# Nanobody mutations against a CopG family regulator

The target is a CopG family transcriptional regulator from Thioclava, possibly just one domain of it.

Target: MSVTVTHKRDSVLMRRILEIGEDQIPAQIIAMRREKTLSKLMAEINASVLSDSTEERARAQAALDRLGFL

Starting nanobody, numbered sequentially: QVQLVESGGGLVQAGGSLRLSCAASGRTSNIYTMGWFRQAPGKEREFVAAIALYDGSTYYADSVKGRFTISRDNAKNTVYLQMNSLKPEDTAVYYCAAVELRRNGGGRLELDNYWGQGTQVTVSS

Structure prediction before any mutation:
């Protein structure tokens, strides 16, 4: 899978994951798989974990945490 | 705890190719993503390419898509950047980066970044 990384501002998909309650995360993941947007979310997160911006890295870290990585 | 060693930089004519290597050593089992950034004089460091080690997914900046390919050698914890059709604007110091992802004893997710020393790529016109 290859995804273009062009932009380090607000991500709608990332905000969605960060703004809902933790009890809603499993349902949101199912919805994103159905919408075929989960891979786009992961691409945005993966680009942000390598960002020079401390703020972008923190958002990506928070998103990974909420998604249950590890 | 992760060390990154880059190699493969140099001087090349426009249209030419180079292959960069980055070998990871130390505690590599928790590396989530490896990738490349570059910085030209007087410019901010910019993302070039990344590979997620858990599934092999790759990501590229628009400026290099179709010309650069990131890949990994599973046996050696090494990633490569194959750079084809090089242009003078690709001239930069190229840095390898790795992201380690771990949960600490309190269950909190921790993300640590590691950087290589950088390798110079110069593309002459």
């Amino acid at each position: 899978m290859s995804v273009t990384v062009t932009h380090k501002r607000d991500s709608v998909l990332m905000r969605r994951i960060l703004e809902i309650g933790e009890d809603q995360i499993p349902a949101q993941i199912i919805a994103m798989r159905r919408e075929k947007t989960l891979s786009k979310l992961m691409a945005e997160i993966n680009a942000s974990v390598l960002s020079d911006s401390t703020e972008e890295r923190a958002r990506a870290q928070a998103a990974l945490d909420r998604l249950g990585f590890l | 705890q992760v060390q990154l060693v880059e190699s493969g930089g140099g001087l090349v004519q426009a249209g030419g190719s180079l292959r960069l290597s980055c070998a990871a050593s130390g505690r590599t089992s928790n590396i989530y993503t490896m990738g490349w950034f570059r910085q030209a004089p007087g410019k901010e460091r910019e993302f070039v390419a990344a590979i997620a080690l858990y599934d092999g997914s790759t990501y590229y900046a628009d400026s290099v898509k179709g010309r650069f390919t990131i890949s990994r050698d599973n046996a050696k914890n090494t990633v490569y950047l194959q750079m084809n059709s090089l242009k003078p604007e690709d001239t930069a110091v190229y840095y390898c980066a790795a992201v380690e992802l771990r949960r600490n004893g309190g269950g909190r997710l921790e993300l640590d970044n590691y950087w290589g020393q950088g390798t110079q790529v110069t593309v002459s016109s």

All structures and binding effects here are computed predictions, not measurements.

## Y32K + R103V

Problem: After Y32K + R103V, how well does the nanobody bind?

Solution: Less well, the prediction says. Neither this CDR1 and CDR3 mutant nor its parent, the starting design, docks convincingly, so contacts cannot explain why.

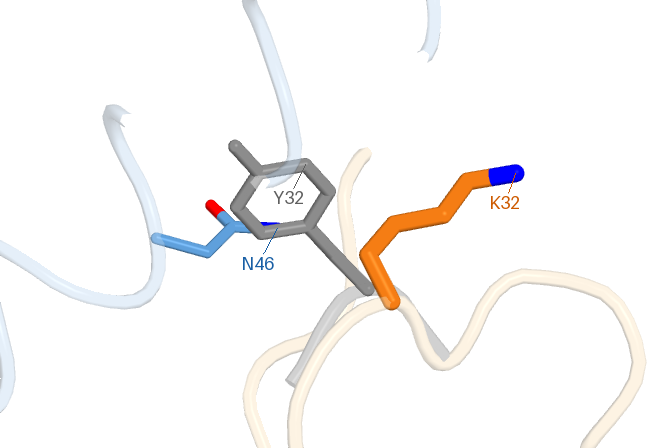
Y32K near target N46, with the old binder overlaid on the new pose (old side chain gray, new orange, target blue). These views use one predicted model apiece and draw its polar contacts as dashes; the text goes by what most predictions agree on, which may be fewer bonds.

## N113S

Problem: Does N113S tend to improve or spoil binding?

Solution: Neither, as modelled. The small CDR3 serine only grazes target R57, and the parent stays.

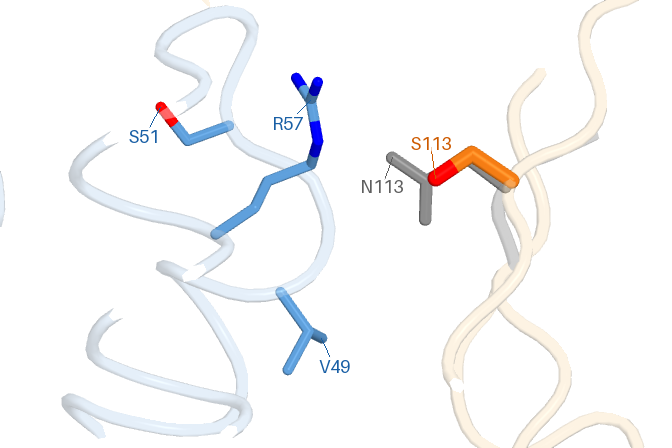
N113S with target V49, S51 and R57.

## Y59N

Problem: Does Y59N make the nanobody stick better?

Solution: No, predicted binding stays roughly level. With either residue at this CDR2 position, the docking remains uncertain.

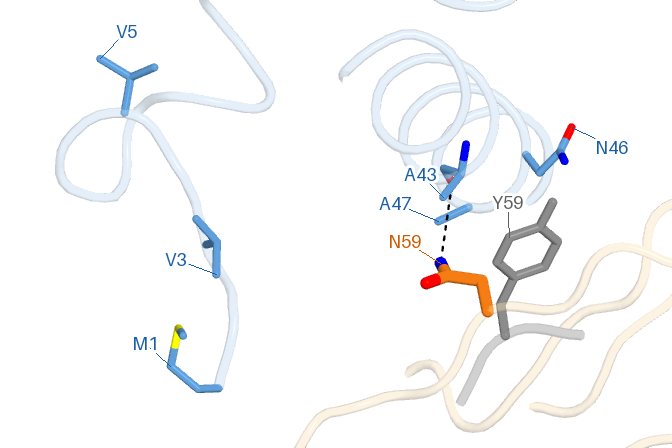
Y59N with target V3, V5, A43 and N46.

## Y32S + A97G

Problem: Is Y32S + A97G worse at binding than the parent?

Solution: Yes, it is predicted to be worse. Side chains shrink in CDR1 and CDR3, with no reliable pose to show which loss matters.

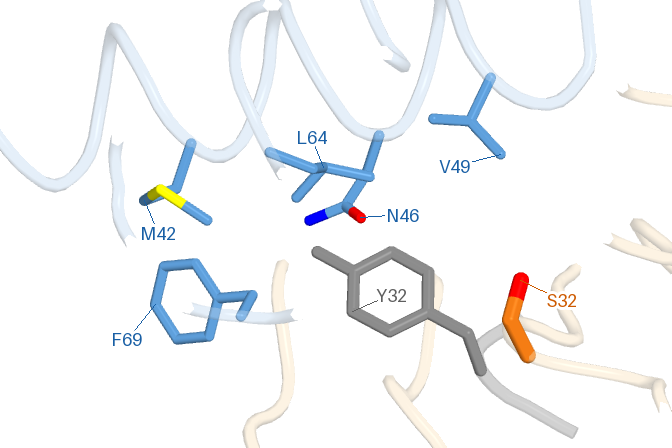
Y32S with target N46, V49, L64 and F69.

## Y32W

Problem: Would Y32W bind less well than the parent?

Solution: Yes, by prediction. Tryptophan keeps CDR1 aromatic but is bulkier and lacks the hydroxyl. The pose is still unresolved, so we keep tyrosine.

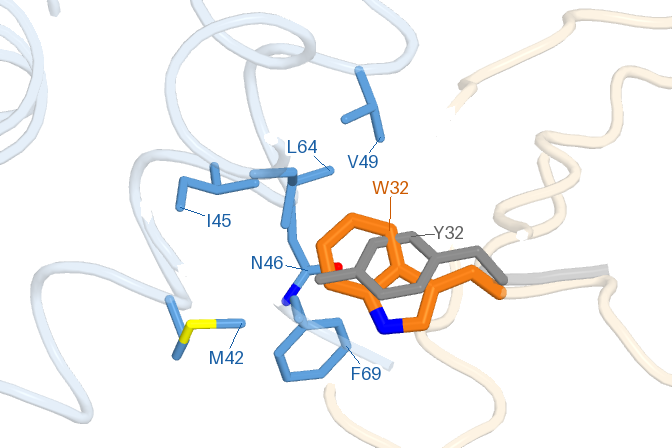
Y32W with target N46, V49, L64 and F69.

## Y59H + L101D

Problem: How does the nanobody fare after Y59H + L101D?

Solution: Its computed binding drops. CDR2 gets a smaller ring and CDR3 trades a hydrophobic residue for an acid, but there are no trustworthy contacts to interpret.

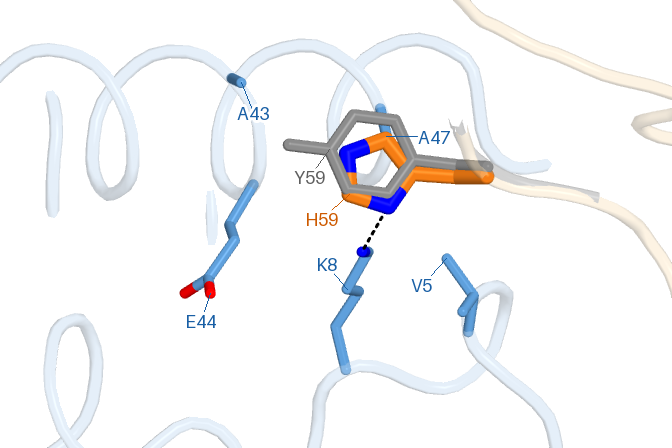
Y59H near target V5, A43 and A47, with the old binder overlaid on the new pose.

## R102Y + N113R

Problem: Does R102Y + N113R help or hurt binding?

Solution: It is predicted to help, and a defined pose emerges. In CDR3, R113 forms a salt bridge with target D52, hydrogen-bonds to the backbone of target L50 and S51, and leans against L50 and R57 despite the latter's like charge. Y102 only brushes target L70.

Arginine's reach and charge plausibly supply what serine could not, though neither mutation is tested alone. This mutant becomes the parent.

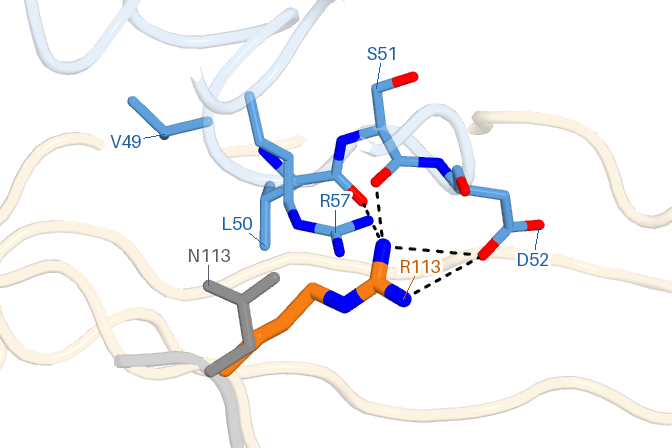
N113R with target L50, S51, D52 and R57.

## Y32L

Problem: Does Y32L strengthen binding?

Solution: No, it weakens predicted binding. The parent's Y32 hydrogen-bonds to target N46 and rests against N46, L64 and F69. With leucine the pose becomes unreliable, suggesting that this partly polar, partly greasy patch needs more than hydrophobicity.

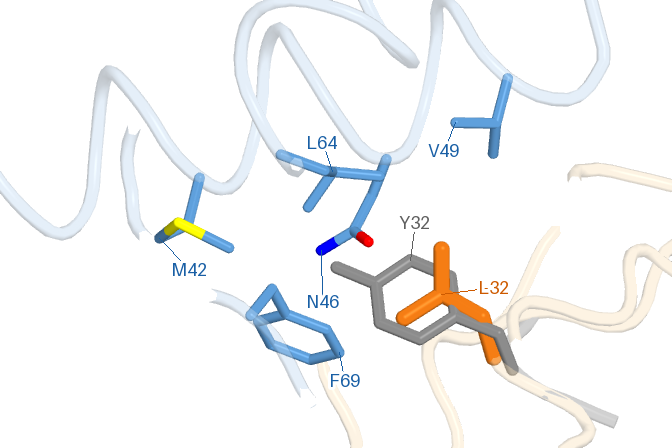
Y32L with target N46, L64 and F69.

## Y32F + G35I

Problem: Is Y32F + G35I a poorer binder than the parent?

Solution: Yes, far poorer in the prediction, and the defined pose disappears. Phenylalanine lacks the hydroxyl for bonding to target N46, while isoleucine adds bulk where CDR1's G35 just reaches target L50. Either could be responsible.

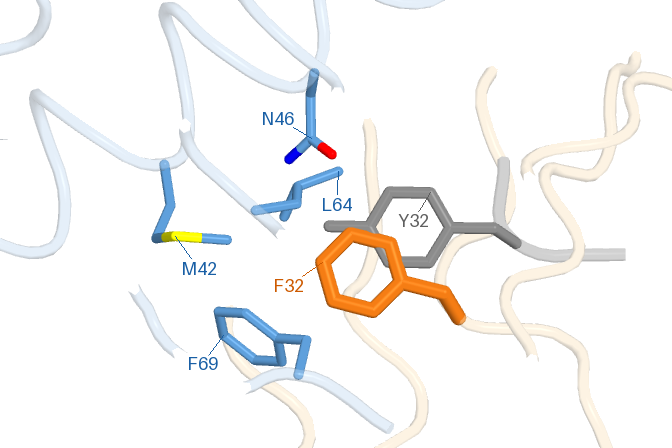
Y32F with target N46, L64 and F69.

## L109V + R113H

Problem: Would L109V + R113H bind less well?

Solution: Yes, as computed. In CDR3, the shorter V109 keeps its backbone hydrogen bond to target Q61 and its contact with L64 and D65, but loses L70. H113 retains only target L50, and both binder R113's and R45's salt bridges to D52 vanish. New contacts, binder R108 with target D65 and binder L111 with target R57, apparently cannot compensate.

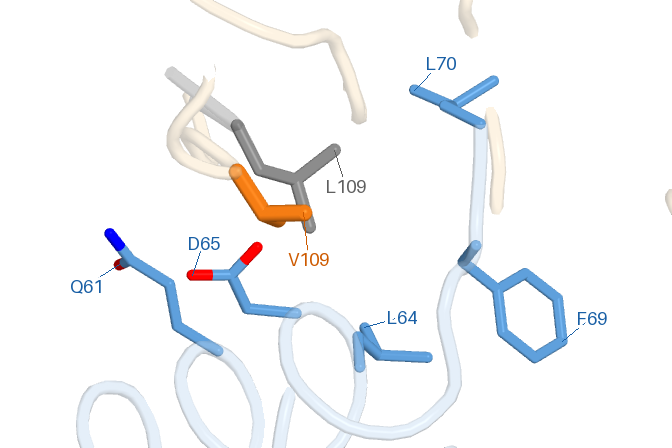
L109V with target Q61, L64, D65 and L70.

## G107D

Problem: After G107D, how well does the nanobody bind?

Solution: Probably about as well, according to the model. Neither residue at this CDR3 position steadily engages the target. Binder Y59 loses contact with target V3 at no evident cost, and the parent stays.

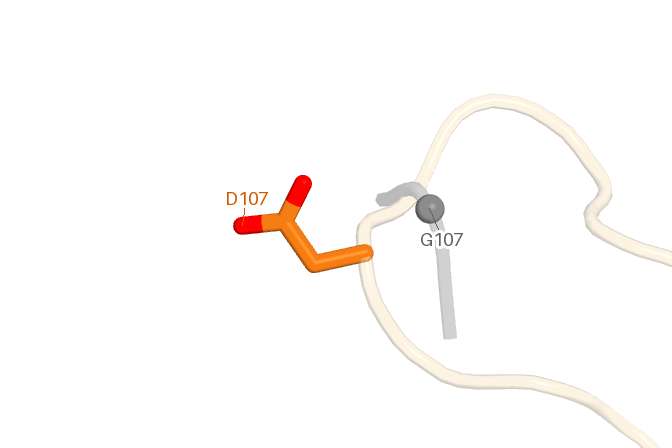
G107D, with no target residue close enough to draw.

## G56K + L111Q

Problem: Does G56K + L111Q tend to improve or spoil binding?

Solution: It spoils predicted binding. CDR2 position 56 has no lasting target contact either way. In CDR3, Q111 gains a hydrogen bond to target Q61 but gives up leucine's contact with V49. Binder L101 also loses target L64 and L70, while binder Y54 gains F69. Lost hydrophobic packing is a plausible cause, though the mutations are not separated.

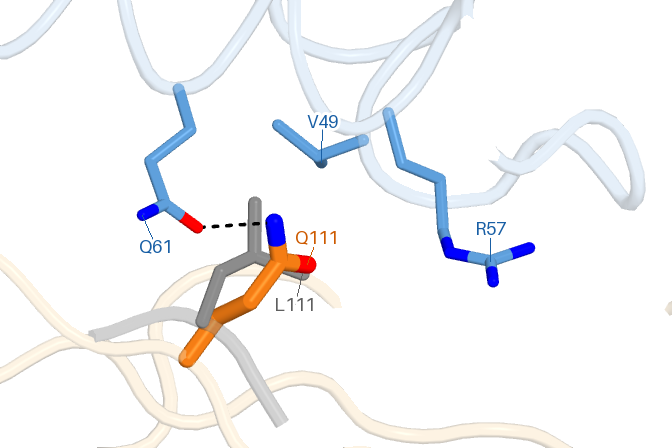
L111Q with target V49, R57 and Q61.

## A52N + G106N

Problem: Does A52N + G106N make the nanobody stick better?

Solution: Yes, predicted binding improves. In CDR2, A52 hardly reaches target N46, whereas N52 hydrogen-bonds to it, amide to amide being a natural pairing. CDR3 position 106 makes no consistent contact before or after. The new bond may explain the gain, but neither mutation is isolated. Both carry forward.

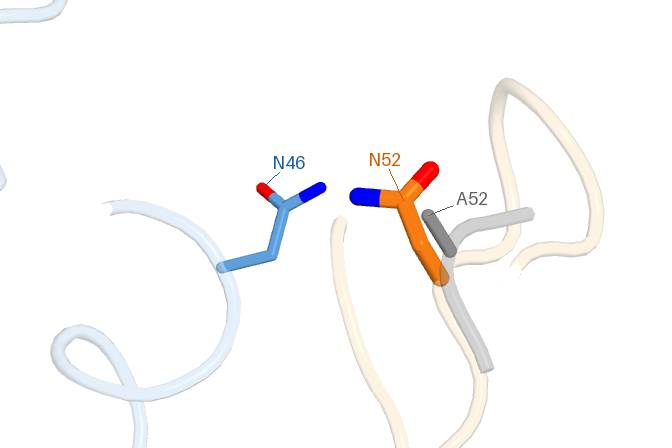
A52N with target N46.

## L109R + L111F

Problem: Is L109R + L111F worse at binding than the parent?

Solution: Yes, it is predicted to be far worse, with no dependable pose. The parent's two CDR3 leucines cover target V49, Q61, L64, D65 and L70. A charge at 109, a rigid ring at 111, or both may fit this largely hydrophobic surface badly.

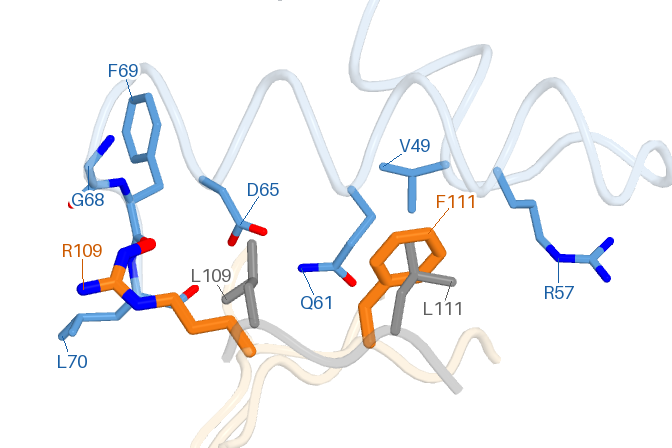
L109R + L111F with target V49, Q61, D65 and L70.

## L101M

Problem: Would L101M bind less well than the parent?

Solution: No, it is expected to bind about as well. Methionine keeps this CDR3 position against target F69 and L70. It loses L64, which binder L111 picks up, perhaps evening things out. We keep leucine.

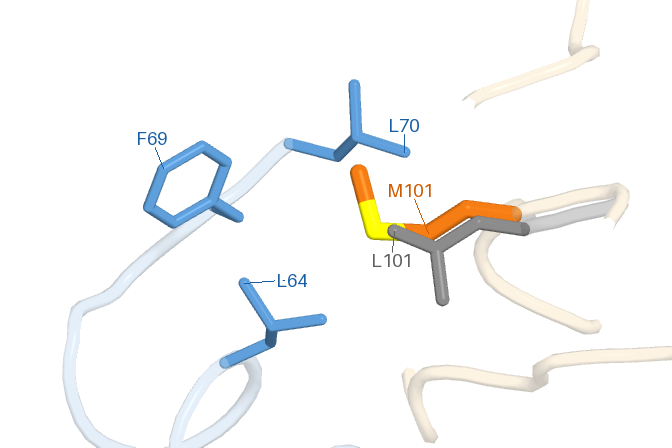
L101M with target L64, F69 and L70.

## D55E + S57P

Problem: How well does the D55E + S57P mutant bind?

Solution: Less well than the parent, as modelled. Both original CDR2 residues lightly touch target N46. E55 has no stable contact, P57 just grazes target M1, and binder R103 loses its packing against target L70. Proline might distort the loop, but these small changes do not settle the cause.

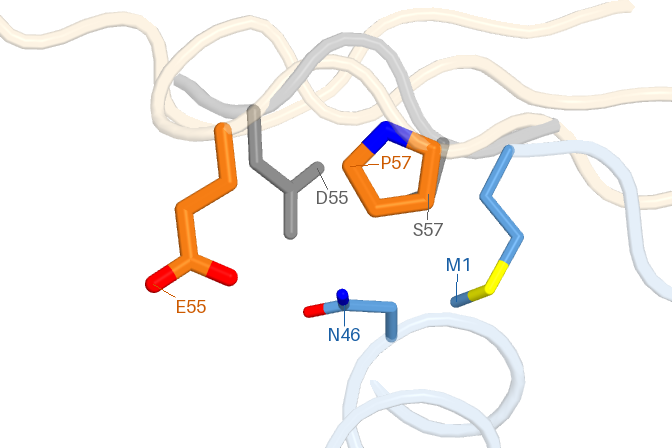
D55E + S57P with target M1 and N46.

## D55Q

Problem: Does D55Q improve or spoil binding?

Solution: It seems to do neither in the prediction. Glutamine turns a faint CDR2 contact with target N46 into a hydrogen bond, which may simply replace one with water. The parent stays.

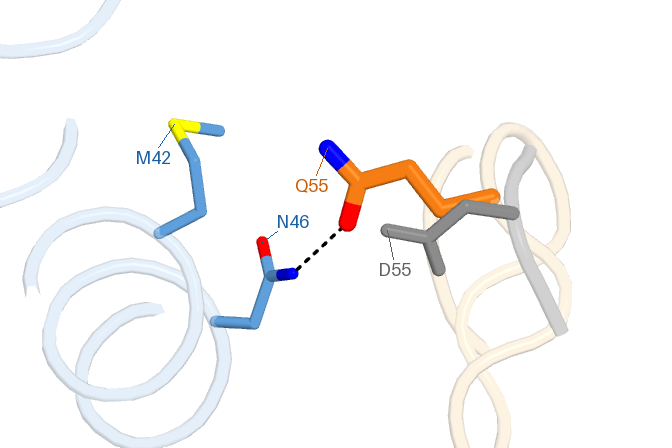
D55Q with target M42 and N46.

## T33F

Problem: Does T33F make the nanobody stick better?

Solution: Yes, predicted binding improves greatly. In CDR1, threonine contacts only target L50, while phenylalanine spans N46, V49 and L50. The broad ring probably buries this hydrophobic patch more fully.

The surroundings shift too. Binder F37, F47 and S57 gain target D52, L50 and M1, respectively, while binder Y32 loses V49 and L64, and Y59 loses A43. T33F is kept.

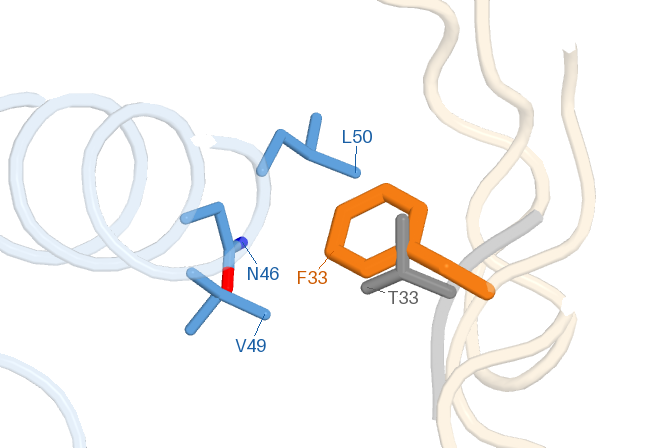
T33F with target N46, V49 and L50.

## What this target wants

The best design combines T33F + A52N + R102Y + G106N + N113R. It has a confidently modelled interface and is predicted to bind far better than the start.

Final sequence: QVQLVESGGGLVQAGGSLRLSCAASGRTSNIYFMGWFRQAPGKEREFVAAINLYDGSTYYADSVKGRFTISRDNAKNTVYLQMNSLKPEDTAVYYCAAVELYRNGNGRLELDRYWGQGTQVTVSS

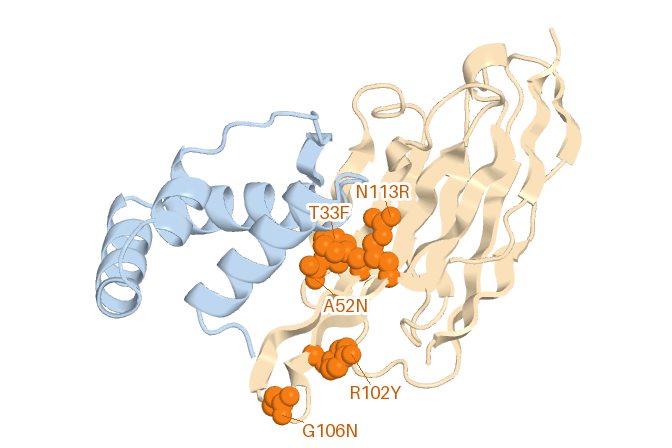
The final complex, with the target pale blue, the binder pale orange and side chains that differ from the start as orange spheres.

The predictions favor aromatics around target N46, V49 and L50: phenylalanine at binder position 33, and tyrosine at 32, where it hydrogen-bonds to N46. Binder Y59 also bonds to N46, and the backbones of its neighbors T58 and Y60 pair with target M1, V3 and V5.

In CDR3, they favor leucines at 109 and 111 and leucine or methionine at 101, covering target V49, L64, F69 and L70. Arginines suit the target's acids: binder R113 and framework R45 pair with D52, and binder R103 with D65.

The predictions argue against replacing binder Y32, since every mutant that does so fares worse. Paired mutations also caution against bulk at 35, proline at 57, shortening R113, and disturbing L109 or L111. Avoid trading hydrophobic contact for a hydrogen bond, which alone does not guarantee better predicted binding.